# Nanobody design against a glyoxalase-like protein

The target is a glyoxalase-like domain-containing protein from Synechococcales.

Target sequence: MLAADDPAALARFYGALLEVEPQQGLSPSHWRLPWPAGGWLEVYGPSRSRPQQRQQGRLALCLQREADGTGTVARLNAWISRALHLGASALDPARQESFGAEAWLLDPEGNRLLLLVLP

Starting nanobody, numbered sequentially along the chain: QVQLVESGGGLVQAGGSLRLSCAASGSSIGNNSVGWYRQAPGKQRELVATIIRNDYTYYADSVKGRFTISRDNAKNTVYLQMNSLKPEDTAVYYCRHVEEKEDYGYMYWGQGTQVTVSS

The predicted pose of the binder on its target:
């Protein structure tokens, strides 16, 4: 589960990046979207009137997709541009690694997010 | 306190040019992600351009070739040079600064500057 200040908006962000429709969950402040490997990403508001303080940690979401016959960096850059349009931030340019192309971003609420394109 | 002050907006004829400035205080724009978003009436806020570490840049497709983002770290200021302006560029333009803290980021927004492009 991912805590959010605005669960509907954050769910729309991830839904657009994963090309899936977010669905309202158990309450108006609870949204979910199907995860590509199965299961759900749950996005929720812990309190209507209290923003959740961000926590430092070593966990981050990784969204991945495979190359479509184009270069991995080219496909990744297109995906980064979509994320930025939706309100994400990038700090570093895309990098080519042995396992694929990757970029670290921040989602619209400032959480770390890894985009990964596998060959 | 981080403050972002946009300036340089105004009324301009189609085909004209404007240069927006975003002066930051309380935080260095140094190697951080800094960019411009815009919001036209009745539309969602959208990316215009962003500049990130090592001066890599991303642009919305609708502005590529016409707009240029740059920064002057000595003045702690980000610029948006807008050429060949079109009526569809009419919007409030917002500066966004991202301050990265370890595993998360804080996003700061300016108050916006109006750009109006008349035919």
């Amino acid at each position: 589960m991912l805590a959010a200040d605005d669960p509907a908006a954050l769910a729309r962000f991830y839904g657009a990046l994963l090309e899936v429709e977010p669905q309202q969950g158990l309450s108006p402040s609870h949204w979910r979207l199907p995860w590509p490997a199965g299961g759900w990403l749950e996005v929720y508001g812990p309190s209507r009137s209290r923003p959740q303080q961000r926590q430092q940690g070593r966990l981050a979401l990784c969204l991945q997709r495979e190359a479509d016959g184009t270069g991995t960096v080219a496909r990744l850059n297109a995906w980064i541009s979509r994320a930025l349009h939706l309100g994400a931030s990038a700090l570093d340019p895309a990098r080519q690694e042995s396992f694929g192309a990757e970029a670290w971003l921040l989602d619209p609420e400032g959480n770390r997010l890894l985009l990964l394109v596998l060959p | 306190q981080v403050q972002l002050v946009e300036s340089g907006g105004g009324l301009v004829q189609a085909g004209g040019s404007l240069r927006l400035s975003c002066a930051a205080s309380g935080s260095s724009i140094g190697n951080n992600s800094v960019g411009w978003y815009r919001q036209a009436p009745g539309k969602q806020r959208e990316l215009v351009a962003t500049i990130i570490r090592n001066d890599y840049t991303y642009y919305a497709d609708s502005v590529k070739g016409r707009f240029t983002i740059s920064r002057d770290n000595a003045k702690n200021t980000v610029y948006l040079q807008m050429n060949s302006l079109k009526p569809e560029d009419t919007a409030v333009y917002y500066c966004r600064h991202v301050e990265e803290k370890e595993d998360y980021g804080y996003m700061y927004w300016g108050q916006g500057t109006q750009v109006t492009v008349s035919s």

All structures and effects on binding described here are computed predictions, and none has been measured.

## Step 1: R to D at position 53

The binder's R53, in CDR2, forms a salt bridge with the target's D92. What happens when aspartate reverses its charge?

Predicted binding is reduced, and the starting design remains the baseline, the best design so far. The mutant cannot be placed reliably on the target, so its contacts are unknown, but trading an attraction for repulsion between like charges is a likely cause.

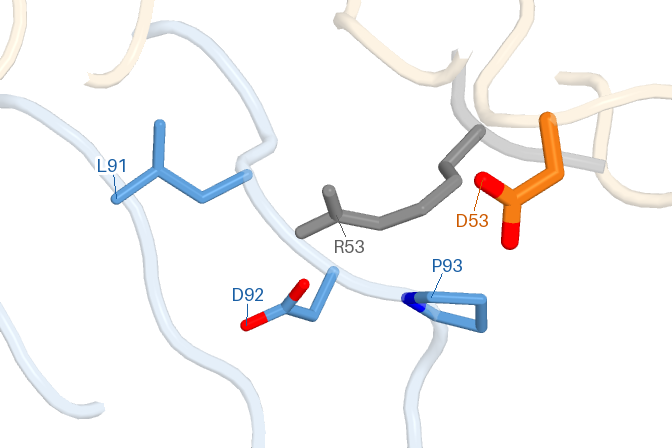
R to D at position 53, with the old side chain in gray, the new one in orange, and target residues L91, D92 and P93 in blue. In every panel, a dashed line is a polar contact in that particular model; the text follows the consensus of the predictions, so the two can differ.

## Step 2: I to Y at position 52

I52 in CDR2 lies against the target loop from A90 to P93. How does an aromatic ring fare here?

The modelled interface deteriorates sharply, and the mutation is dropped. No dependable binding arrangement emerges. Tyrosine may be too bulky to sit so close to the loop.

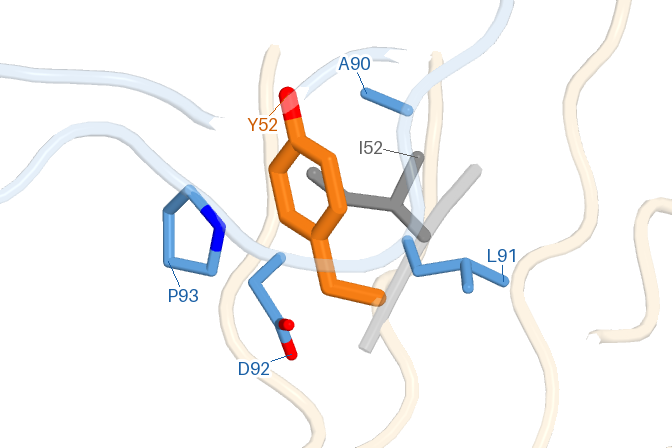
I to Y at position 52, beside target residues A90 to P93.

## Step 3: S to T at position 33

S33 in CDR1 hydrogen-bonds to the backbone of target A90. Does adding a methyl group matter?

Predicted binding is improved, and T33 joins the baseline. The bond to A90 persists, while binder R53 gains packing against target D92, and binder Y58 against A90. The binder's Y37 loses its hydrogen bonds to the target backbone at L84 and A88, as does its R96 at G87. The branched side chain may settle the nanobody into a closer fit around CDR2.

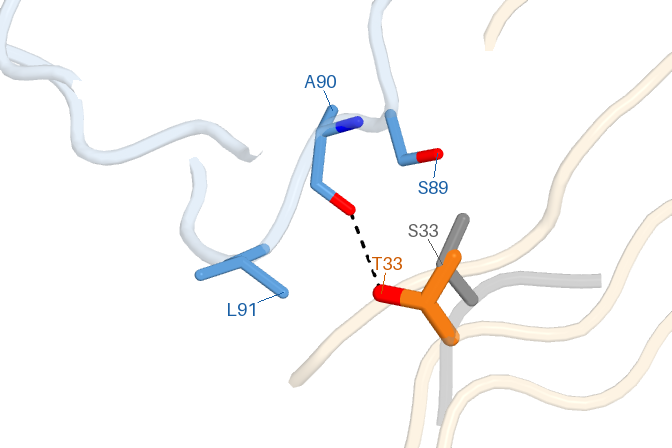
S to T at position 33, with target residues S89, A90 and L91.

## Step 4: T to S at position 33, R to S at position 53, D to E at position 103

Binder T33 bonds to target A90, R53 pairs with target D92, and D103 in CDR3 touches target G57 and forms a salt bridge with R112. What comes of two serines and a longer acid?

This design comes out behind in the prediction, so the baseline stands. S33 keeps the A90 bond, and S53 hydrogen-bonds to target L91 and D92. E103 only rests against R112, and binder Y104 loses contact with target E109. The missing salt bridges could explain the result, as could undoing the earlier gain at position 33.

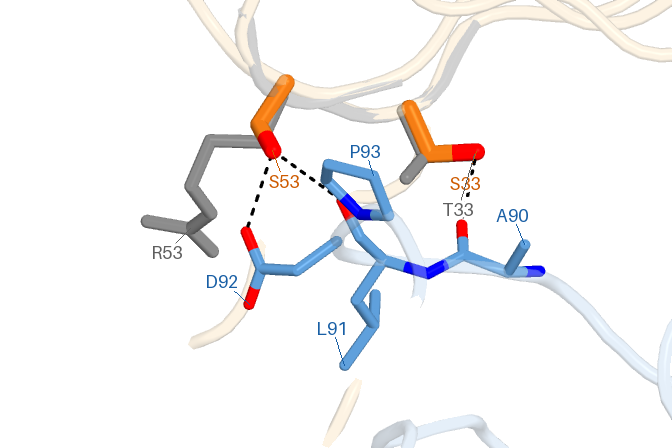
R to S at position 53 and T to S at position 33, near target residues A90 to P93.

## Step 5: Y to K at position 56, D to N at position 103, M to R at position 107

Y56 in CDR2 leans on target P93, D103 pairs with target R112, and M107 in CDR3 grazes a target patch around P108. What does a more positive binder surface do?

Predicted binding is essentially unchanged, and none of the mutations is kept. K56 still meets P93, N103 bonds to the backbone of target G57, and R107 bonds to that of P108 while touching target E109. These gains may offset the loss of the D103 salt bridge and of CDR2 contacts with target A90 and L91.

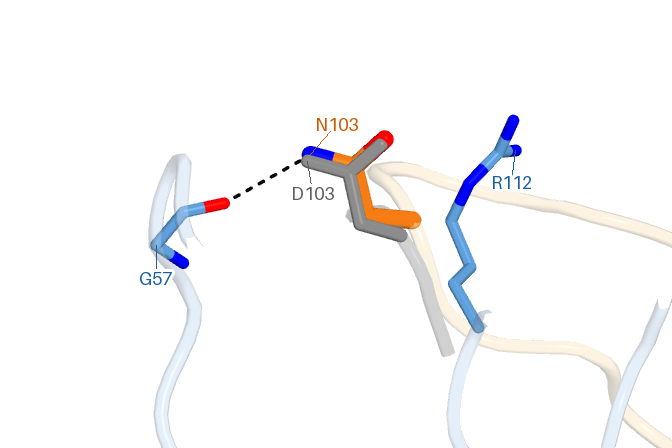
D to N at position 103, with target residues G57 and R112.

## Step 6: K to R at position 101, E to G at position 102, M to F at position 107

In CDR3, K101 has no lasting target contact, E102 skims target Q55 to G57, and M107 only brushes its patch. How does the design respond when all three change?

It is a better predicted binder and becomes the baseline. F107 sits against target L106 and G110, R101 and G102 make no stable contact, and binder D103 loses its salt bridge to R112. A rigid ring plausibly fills the patch better than flexible methionine, though glycine could also relax the loop, and no single mutation can be credited.

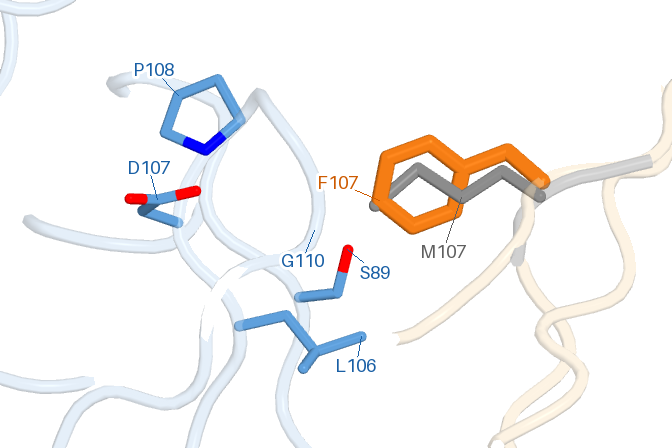
M to F at position 107, among target residues S89, L106, D107, P108 and G110.

## Step 7: Y to S at position 56, Y to F at position 104

Binder Y56 contacts target P93. Y104 in CDR3 lies against target R54 and E109 to N111, hydrogen-bonding to R54 and the E109 backbone. What follows from removing the ring of one and the hydroxyl of the other?

The prediction is about level, leaving the baseline in place. S56 still touches P93, and F104 keeps the packing without the hydrogen bonds. This suggests that neither removed group contributes much, although opposing effects could cancel.

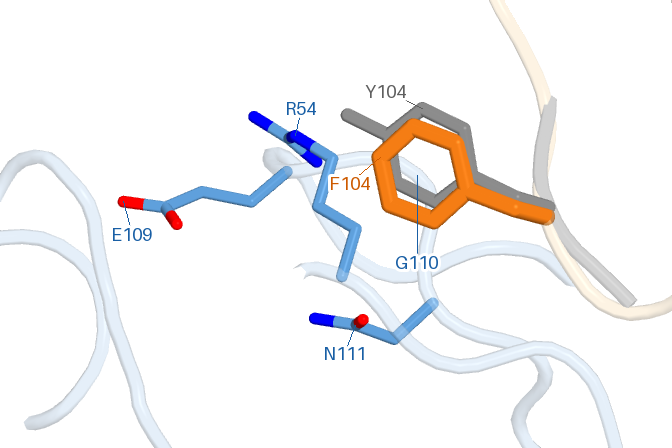
Y to F at position 104, beside target residues R54 and E109 to N111.

## Step 8: T to V at position 33, D to N at position 103

Binder T33 and D103 hydrogen-bond to the target backbone at A90 and G57, respectively. What if both keep their shape, but one loses its hydroxyl and the other its charge?

Predicted binding stays about the same, and neither mutation is carried forward. V33 exchanges the A90 bond for packing against target L91. N103 bonds to the target backbone at G57 to L59 and at R112, and binder R101 reaches target Q56. Either a loss at one site balances a gain at the other, or both matter little.

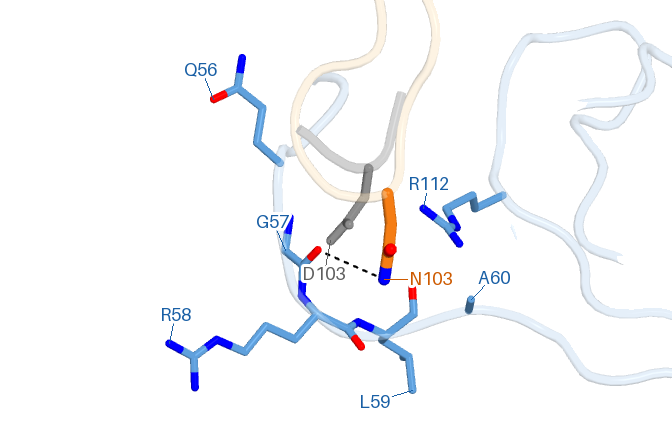
D to N at position 103, with target residues Q56 to A60 and R112.

## Step 9: D to N at position 103, Y to D at position 106

Binder D103 sits against target G57 and R112, while Y106 has no persistent contact. What is the effect of moving the negative charge along CDR3?

The modelled interface improves, and both mutations enter the baseline. D106 forms a salt bridge with target R54, which also gains a hydrogen bond to the backbone of binder G105. N103 bonds to the target backbone at G57, L59 and R112. Since N103 brings no net gain in steps 5 and 8, the new charge pair is a plausible explanation, but D106 is not tested alone.

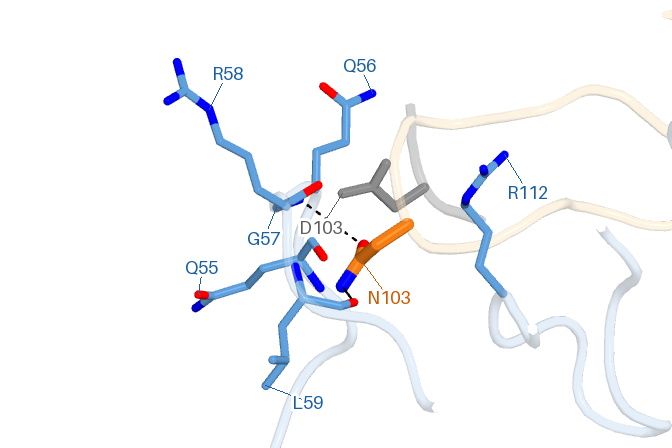
D to N at position 103, alongside target residues Q55 to L59 and R112.

## Step 10: Y to W at position 56

Binder Y56 rests on target P93, and aromatic rings often stack against proline. Does a larger ring make a difference?

Predicted binding is effectively unchanged, so tyrosine stays. W56 touches the same proline, and its extra surface apparently finds no further partner.

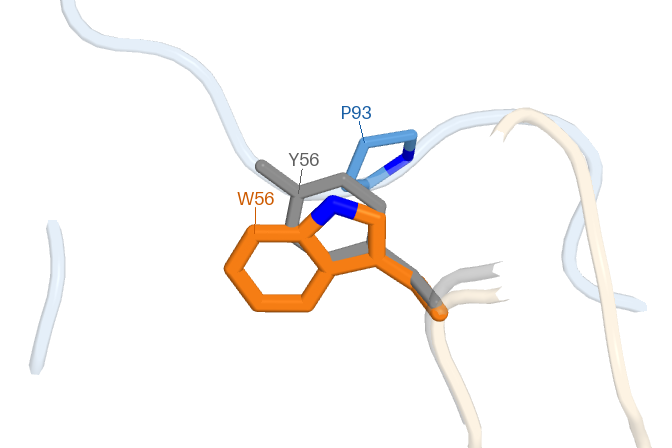
Y to W at position 56, next to target P93.

## Step 11: I to V at position 52, G to P at position 102

Binder I52 spans target A90 to P93, while G102 makes only glancing contact with target R112. How do a shorter side chain and a stiffer CDR3 fare together?

The pair is expected to hurt and is discarded. V52 no longer reaches P93, and hydrogen bonds disappear between binder N103 and target G57, and between binder G105 and target R54. Lost packing or a loop distorted by proline could be responsible.

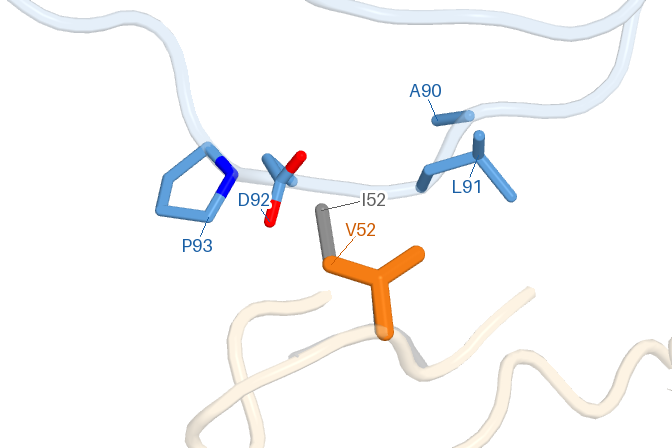
I to V at position 52, against target residues A90 to P93.

## Step 12: I to V at position 52

In the baseline, I52 still covers target A90 to P93. What does valine do by itself?

The design roughly ties in the prediction, and I52 is retained. V52 again misses P93, while binder Y58 gains a hydrogen bond to the backbone of target D92. Because valine alone is tolerated, the setback in step 11 points to proline, which may restrict a backbone shape that CDR3 needs.

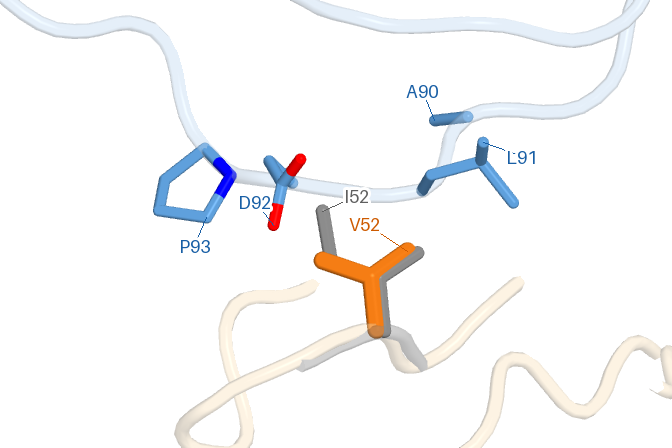
I to V at position 52, with target residues A90, L91, D92 and P93.

## Step 13: Y to L at position 58

Y58 in CDR2 contacts I80 and L84 on a target helix, as well as target A90. What happens with a smaller, aliphatic residue?

There is no clear change in predicted binding, and the baseline keeps Y58. Leucine holds on to L84 alone, which hints that the other contacts add little.

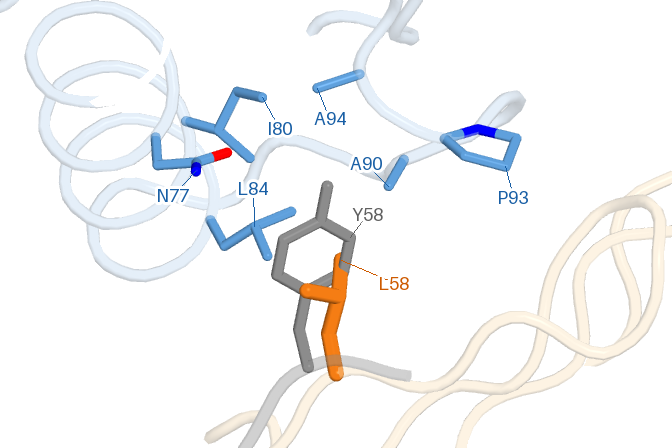
Y to L at position 58, near target residues including I80, L84 and A90.

## Step 14: R to S at position 53, Y to W at position 58, G to P at position 102

Binder R53 pairs with target D92, Y58 meets target I80, L84 and A90, and G102 lies at the fringe of target R112. Where does this combination land?

It is a poorer predicted binder and is set aside. S53 hydrogen-bonds to target L91 and D92 but cannot form the salt bridge, W58 loses A90, and P102 grazes target Q56. S53 and P102 each appear in an earlier losing combination, making both suspects, but the effects cannot be separated here.

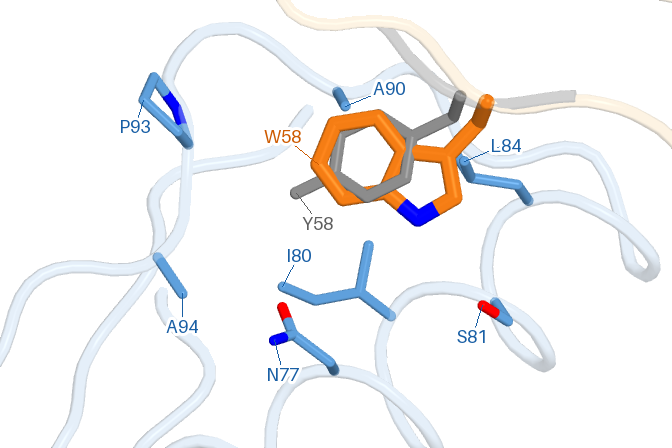
Y to W at position 58, with target residues including I80, L84 and A90.

## Step 15: Y to F at position 56

Binder Y56 lies against target P93. Does its hydroxyl play a part?

The modelled interface is about as good as before, and the baseline holds. F56 preserves the P93 contact, so the hydroxyl seems dispensable.

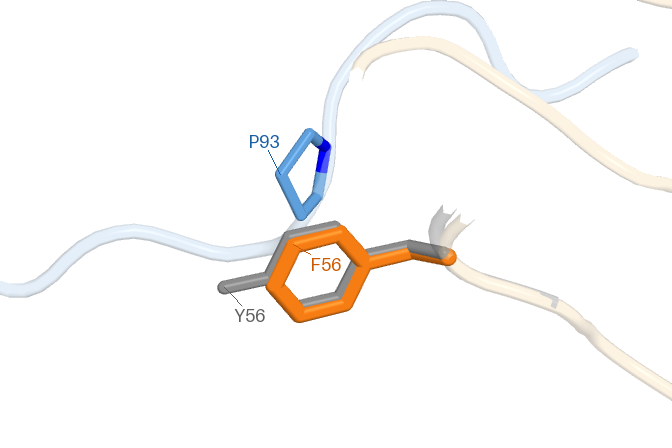
Y to F at position 56, beside target P93.

## Step 16: Y to H at position 56

Target P93 remains the only partner of binder Y56. What about a smaller, more polar ring?

Predicted binding is again largely unchanged, and tyrosine remains. H56 touches P93 like every other residue tried here, suggesting an undemanding contact.

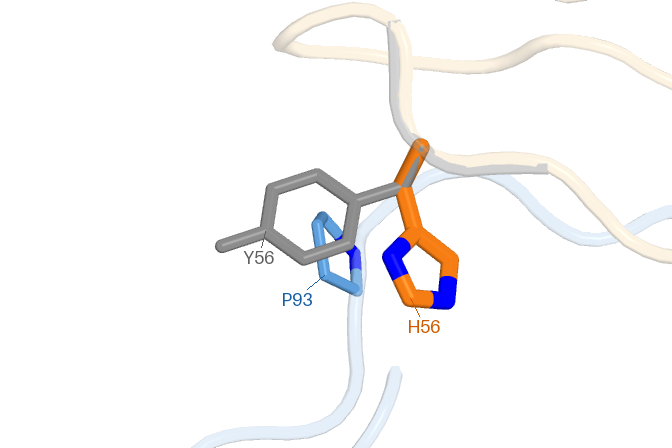
Y to H at position 56, with target P93.

## The final design and what the predictions favor

The best design is the baseline from step 9, carrying T33, R101, G102, N103, D106 and F107. It is a far better predicted binder than the starting nanobody, and its interface is modelled with confidence.

Final sequence: QVQLVESGGGLVQAGGSLRLSCAASGSSIGNNTVGWYRQAPGKQRELVATIIRNDYTYYADSVKGRFTISRDNAKNTVYLQMNSLKPEDTAVYYCRHVEERGNYGDFYWGQGTQVTVSS

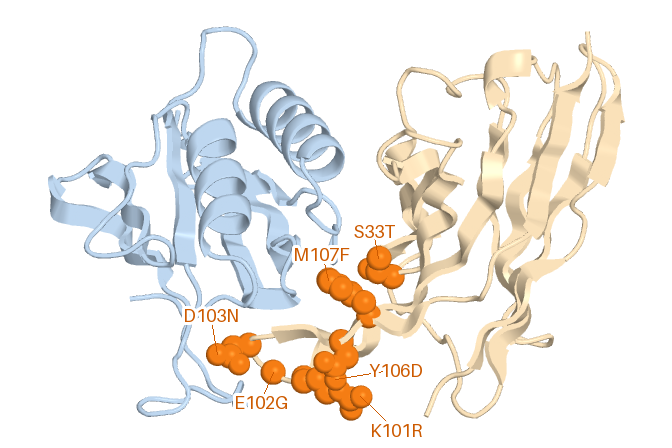
The whole final complex, with the target in pale blue, the binder in pale orange, and side chains that differ from the start as orange spheres.

Along the target loop from A90 to P93, the predictions favor a small branched residue, threonine, at binder position 33, a compact aliphatic one at 52, and arginine at 53 to pair with target D92. The binder's framework residue L47 and a hydrophobic side chain at 58 cover target L84. Position 56 tolerates varied chemistry.

In CDR3, the favored design sets acids opposite the target's arginines, with E100 facing R112 and D106 facing R54. Binder N103 and G105 hydrogen-bond to the target backbone, and R96 to target S89. Aromatic rings supply packing, at position 104 against target R54 and at 107 against target L106 and G110. The CDR3 gains come from grouped mutations, so their individual shares remain uncertain.

The predictions argue against a bulky ring at binder position 52, an acid at 53 and, less directly, serine at 53 or proline in place of the flexible G102.